# Nanobody design against a Flavobacterium HPF/RaiA protein

The target was an HPF/RaiA family ribosome-associated protein from an unclassified Flavobacterium: MEIITQFVRTNKNNTAQKLVTEKLELITKHFDWVIRANVIFKEDKVTYGKGKICEIILSCPGVLLFASADNESFEVAIAESIRDLEIQLHKRKSELQTF

The starting binder was a 126-residue nanobody: DVQLVESGGGLVQAGGSLRVSCAASGRSFDRLAIGWFRQAPGKEREFVAAIAGFRGLTYYADSVKGRFTISRDSAKNTVYLQMNSLKPEDTAVYYCAARPMSGYFVYNDAKDYDYWGQGTQVTVSS

Modelled complex:
Amino acid sequence: MEIITQFVRTNKNNTAQKLVTEKLELITKHFDWVIRANVIFKEDKVTYGKGKICEIILSCPGVLLFASADNESFEVAIAESIRDLEIQLHKRKSELQTF
Amino acid sequence: DVQLVESGGGLVQAGGSLRVSCAASGRSFDRLAIGWFRQAPGKEREFVAAIAGFRGLTYYADSVKGRFTISRDSAKNTVYLQMNSLKPEDTAVYYCAARPMSGYFVYNDAKDYDYWGQGTQVTVSS
């Protein structure tokens, strides 16, 4: 699976990039129909007590899985976005098995 | 809540090019997924292309890959479909459709889109 990471209006963070890559590889291990992941890390300084944003799109045949989280750190935002994607991955798997 | 207006349709010879536009009001395209669908007389509406996400990720039907390009101008709140190497089979009414960016999204299913434009006619003569 191809994983593309981008930092928008924030400094590159190798720890966050490594963490999201490891989590994405783990949660998609059993979903071989996922083609690509696009990860956007953003920083929004207008959000009180938060502002570290992790946005993830998983590209699949015919469908997009979208998750976004805004939190105190990229690590927490990653964890929230990954949890959301796990739910969506299982939903899509169930739909592919329904006939 | 969201209004979509297509423009740019017309008559073109086979092998030619045409660009259709979709202008939105009511909500920024940054928070919408936008798709183009087309319907020929007597046929079901079919998926053509979609654009979604902050980066403007693009998706195409196999029948138009390499010939059509979807793009977005966020400042004008407008989505474009550049259609090259047109064939008579591309003749149809082209519809712009939109939905909010949220969770699970079936981008090639017309039923997954909430807002629709009126359509613009594209006719490709042989």

The site covered target strands carrying Asn38, Ile57 and Val63 to Phe66, a loop at Pro61 and Gly62, and a helix presenting Gln88, Lys91, Arg92 and Glu95. The binder's CDR2 lay against the strands, while CDR3 paired backbone to backbone with target Leu64 and Phe66 and reached the helix.

All structures and binding outcomes were computed, not measured. Numbering is sequential along each chain, and every mutation was made in the parent, meaning the best binder so far.

## 1. Tyr107 to Lys

The design carrying Tyr107 to Lys fell far below the parent in predicted binding. This CDR3 tyrosine had hydrogen-bonded to the backbone of target Gly62 and rested against Gly62, Val63 and Leu64. With lysine, no reliable binding arrangement emerged, perhaps because a flexible, charged chain replaced a ring on a largely nonpolar patch.

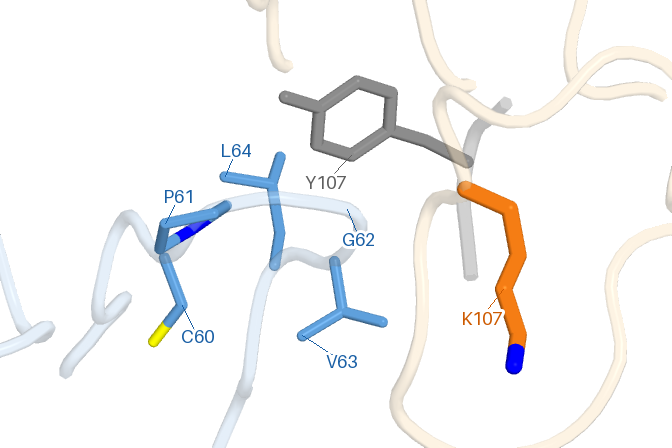
Tyr107 to Lys near target Cys60 to Leu64, with the old side chain gray, the new one orange and target residues blue. The close-ups each come from a single predicted structure, whose polar contacts are dashed; the discussion ignores those that don't recur across predictions.

## 2. Tyr107 to Gln and Asn108 to Leu

With Tyr107 to Gln and Asn108 to Leu, predicted affinity was far lower. Both original residues had touched target Gly62, and again the binder could not be placed with confidence. Loss of the ring could explain both designs, although Leu108 may have contributed here.

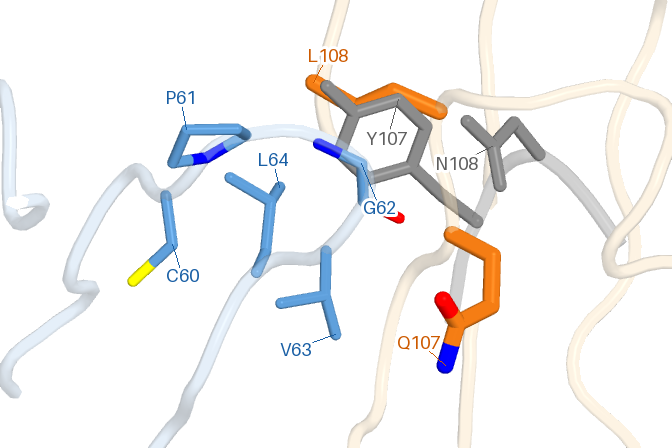
Tyr107 to Gln and Asn108 to Leu near target Cys60 to Leu64.

## 3. Ser102 to Arg

Modelled binding improved after Ser102 to Arg, and this design became the parent. Either side chain at this CDR3 position only grazed target Phe66, so the contacts did not explain the gain.

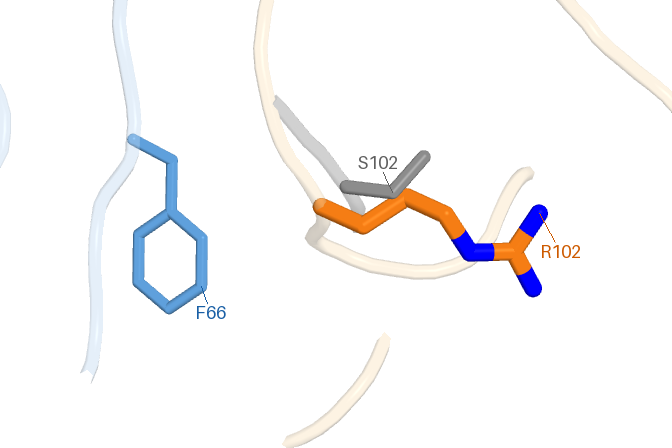
Ser102 to Arg beside target Phe66.

## 4. Met101 to Glu

When Met101 was changed to Glu, the binder was expected to bind worse. The CDR3 methionine had packed against target Ile57 and Phe66, whereas glutamate only brushed Leu64 and Phe66. Binder Phe54 also lost contact with target Val8. Reduced hydrophobic packing was a plausible cost in this parent.

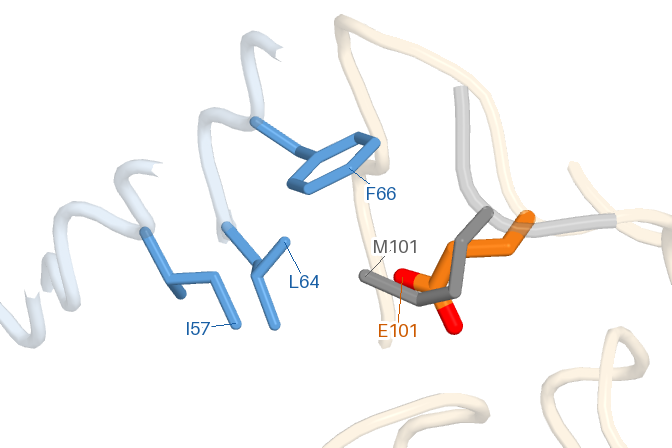
Met101 to Glu near target Ile57, Leu64 and Phe66.

## 5. Leu57 to Tyr and Val106 to Arg

Introducing Leu57 to Tyr and Val106 to Arg raised predicted binding, and both were kept. In CDR2, tyrosine retained leucine's contacts with target Asn38 and Ile57. In CDR3, arginine exchanged valine's packing against target Val63 for a salt bridge to Glu95, despite the nearby positive charges of Lys91 and Arg92. Binder Met101 lost contact with target Ile57. The salt bridge may have helped, but neither mutation was tested alone.

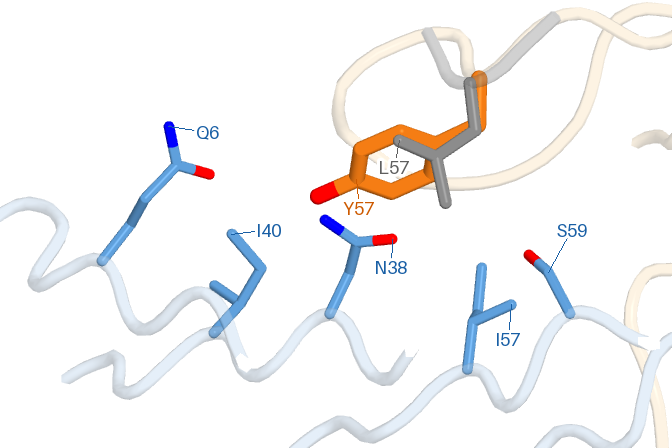
Leu57 to Tyr near target Asn38, Ile57 and Ser59.

## 6. Tyr104 to Glu

In the Tyr104 to Glu design, the computed hold on the target was far weaker. This CDR3 tyrosine had spanned target Val63 and Leu65 on the strand and Gln88, Lys91, Arg92 and Glu95 on the helix, hydrogen-bonding to Glu95. Glutamate kept the strand contacts and formed a salt bridge with target Arg92, but lost the helix packing and sat near the negative Glu95. Those costs probably outweighed the new charge pair.

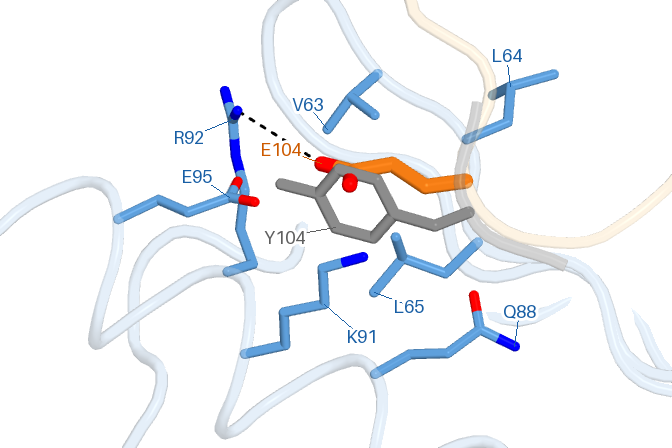
Tyr104 to Glu among target Val63, Leu65, Arg92 and Glu95.

## 7. Arg55 to Val and Met101 to Glu

The design carrying Arg55 to Val and Met101 to Glu outperformed the parent in predicted binding and replaced it. In CDR2, valine gave up arginine's hydrogen bond to target Gln6, while Glu101 lay against target Phe66 as methionine had. Binder Arg31 gained a salt bridge to target Glu55, and binder Phe105 reached target Phe66.

Glu101 alone had been unfavorable in design 4, but the parent had since changed, and Met101 no longer touched target Ile57. The different result could therefore reflect Val55, the new background or both.

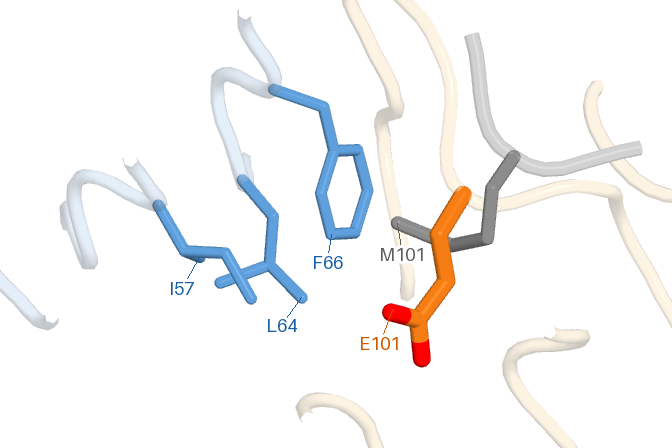
Met101 to Glu with target Ile57, Leu64 and Phe66.

## 8. Tyr59 to Lys

With Tyr59 to Lys, predicted affinity was higher, and the mutation was carried forward. Lysine kept this CDR2 position's hydrogen bond to target Ser59 but lost the one to Arg36 and the contact with Leu64. Meanwhile, binder Tyr57 gained contacts with target Ser59 and Leu64, and binder Val55 with target Asn38. Removing the ring may have let these neighbors settle closer.

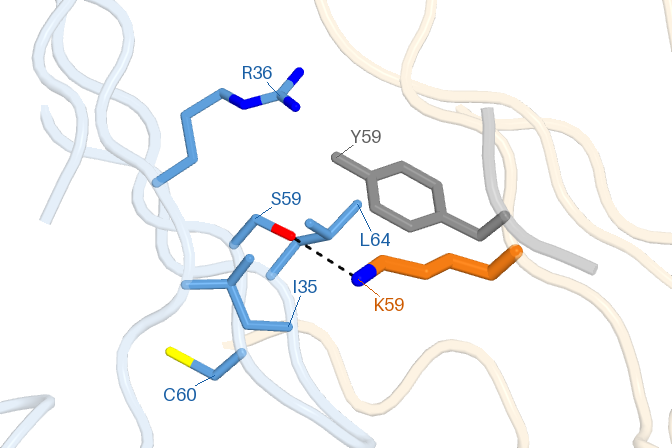
Tyr59 to Lys near target Arg36, Ser59 and Leu64.

## 9. Gly53 to Met and Tyr104 to Leu

Modelled binding deteriorated sharply after Gly53 to Met and Tyr104 to Leu. The binder docked differently. Gly53 in CDR2 had skimmed target Ile57 and Phe66, whereas methionine found no consistent partner. Of tyrosine's broad contacts, leucine retained only target Gln88. Either mutation could have caused the shift.

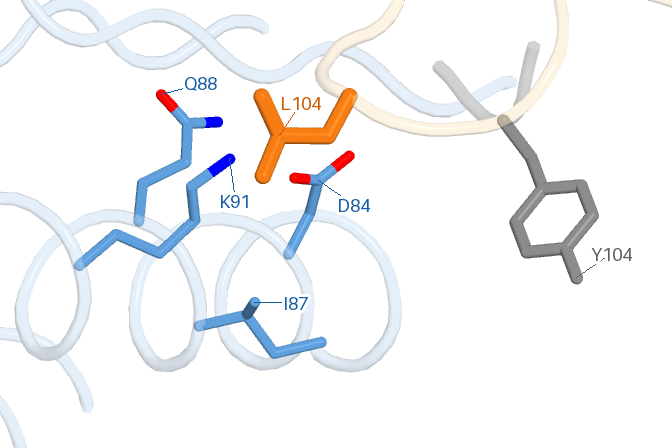
Tyr104 to Leu near target Asp84, Ile87, Gln88 and Lys91, with the old binder overlaid on the new pose.

## 10. Arg102 to Thr

When Arg102 was changed to Thr, the binder was expected to bind about equally well, and the parent stayed. Both residues made only marginal contact with target Phe66. A positive charge therefore seemed unnecessary here.

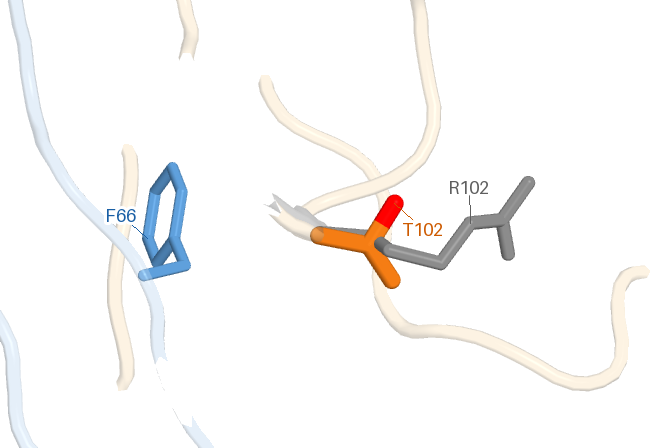
Arg102 to Thr beside target Phe66.

## 11. Val55 to Phe and Tyr57 to Leu

Introducing Val55 to Phe and Tyr57 to Leu left predicted binding about the same, and neither was kept. Phenylalanine touched target Gln6 and Ile40 instead of Asn38. Leucine still met target Asn38 and Ile57 but lost tyrosine's hydrogen bond to Asn38 and its reach to Arg36, Ser59 and Leu64. Gains and losses across the strands may have cancelled.

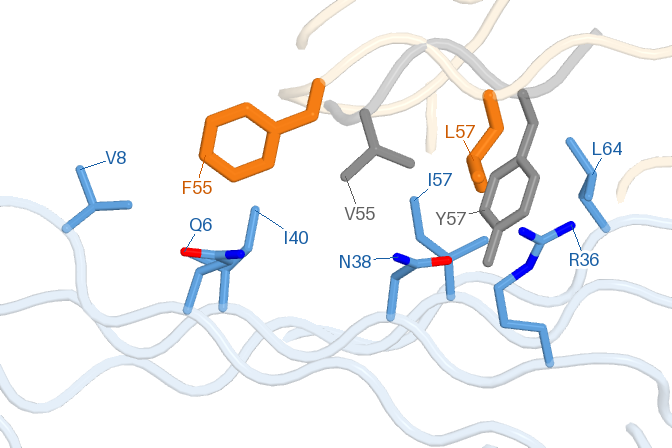
Val55 to Phe and Tyr57 to Leu near target Gln6, Asn38, Ile40 and Ile57.

## 12. Tyr104 to Arg

In the Tyr104 to Arg design, the computed grip on the target was much weaker. Arginine retained most of the packing and formed a salt bridge with target Glu95, but lost Val63 and approached the positive Lys91. As in design 6, this mixed-charge helix offered both a partner and a repelling neighbor, which may explain why a neutral ring suited it better.

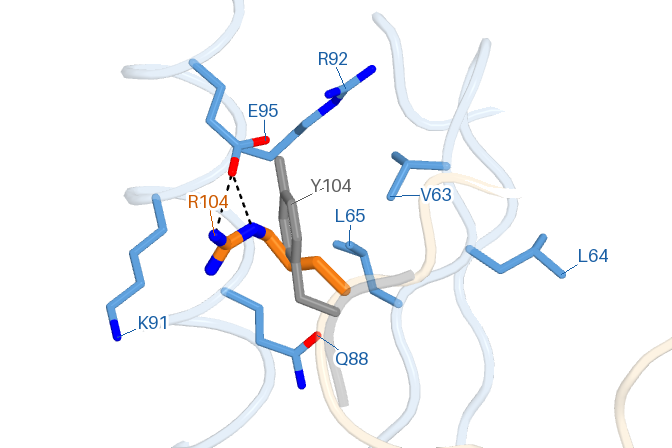
Tyr104 to Arg among target Val63, Lys91, Arg92 and Glu95.

## 13. Gly53 to Pro

The design carrying Gly53 to Pro greatly underperformed the parent in predicted binding. Proline pressed against target Phe66, which glycine had scarcely reached, while binder Glu101 lost its contact there. Proline may have crowded this spot or restricted the CDR2 backbone.

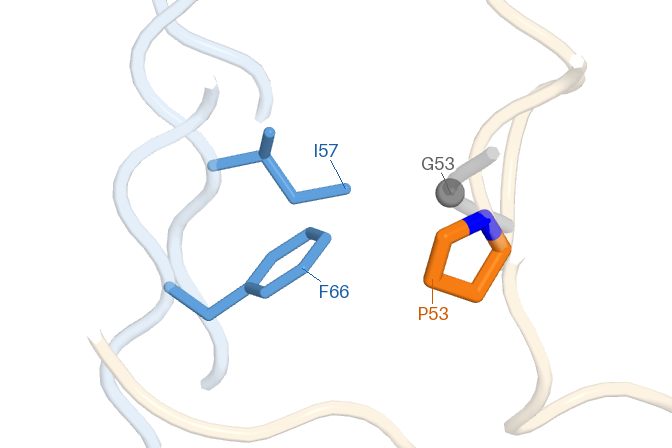
Gly53 to Pro near target Ile57 and Phe66.

## 14. Arg102 to Leu

With Arg102 to Leu, predicted affinity was lower. Like arginine, leucine only brushed target Phe66, adding faint contacts with Ala67 and Ser68. Binder Val55 and Tyr57 lost some packing, and binder Glu101 came near the like-charged target Glu55, so the cost may have been indirect.

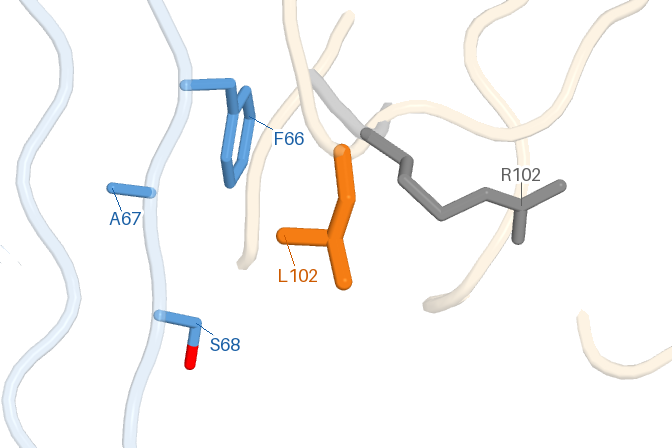
Arg102 to Leu near target Phe66, Ala67 and Ser68.

## 15. Tyr104 to Gly

Modelled binding deteriorated greatly after Tyr104 to Gly. The backbone hydrogen bond to target Gln88 survived, but all the side-chain contacts with strand and helix vanished. Since glycine added no charge, this suggested that the tyrosine's own contacts mattered.

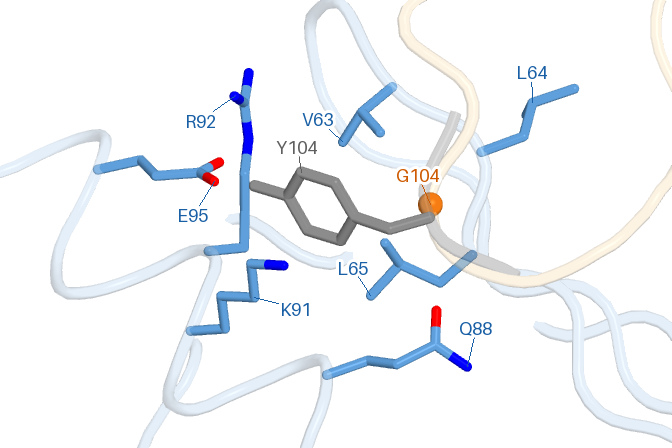
Tyr104 to Gly among target Val63, Leu65, Gln88 and Glu95.

## 16. Ala52 to Gln and Tyr104 to Asn

When Ala52 was changed to Gln and Tyr104 to Asn, the binder was expected to bind far worse. No dependable complex emerged. Ala52 in CDR2 had lightly touched target Leu64 and Phe66, where glutamine might have been too large, although losing Tyr104 could have sufficed.

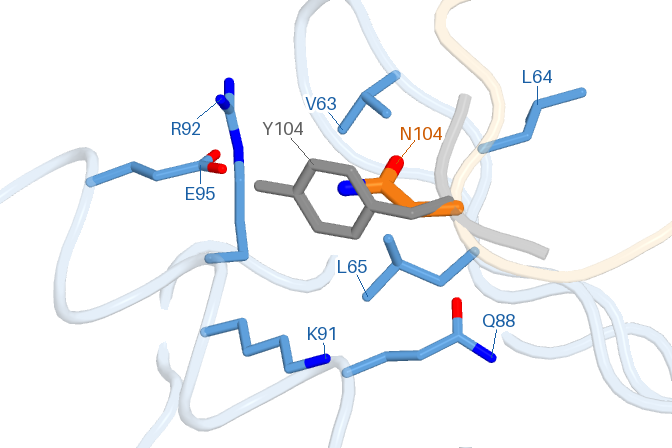
Tyr104 to Asn with target Val63, Leu65, Gln88 and Glu95.

## The best design and what the target favored

Design 8 was the best overall, with a confidently modelled interface and far better predicted binding than the start. It carried Arg55 to Val, Leu57 to Tyr, Tyr59 to Lys, Met101 to Glu, Ser102 to Arg and Val106 to Arg.

Its sequence was: DVQLVESGGGLVQAGGSLRVSCAASGRSFDRLAIGWFRQAPGKEREFVAAIAGFVGYTKYADSVKGRFTISRDSAKNTVYLQMNSLKPEDTAVYYCAARPERGYFRYNDAKDYDYWGQGTQVTVSS

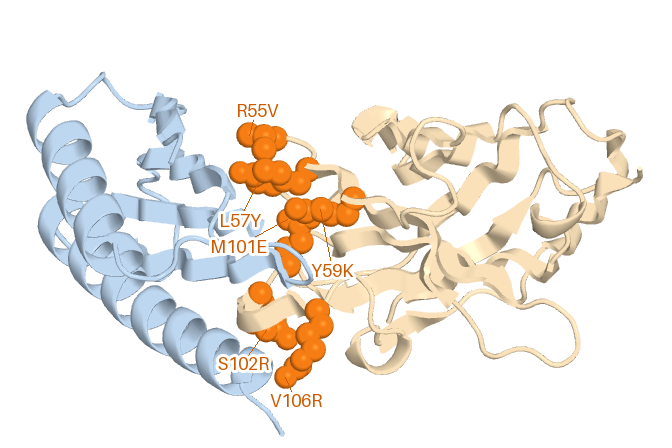
The final complex, with the target pale blue, the binder pale orange and side chains that differ from the start as orange spheres.

The predictions favored a CDR3 that paired with the target strand through the backbones of Gly103 and Phe105, flanked by two tyrosines: Tyr104 between strand and helix, and Tyr107 against the loop. Around this core, the best binder spread Tyr57 across the strands and paired Arg106 with target Glu95, though these were introduced only together, as were Val55 and Glu101 when they were retained. Binder position 59 favored lysine over tyrosine, and position 102 favored arginine or threonine over leucine.

The predictions argued against replacing either core tyrosine, even for a salt bridge at position 104, and against proline at binder position 53. Larger residues at binder positions 52 and 53 also looked risky, although glutamine and methionine were tried there only alongside the loss of Tyr104.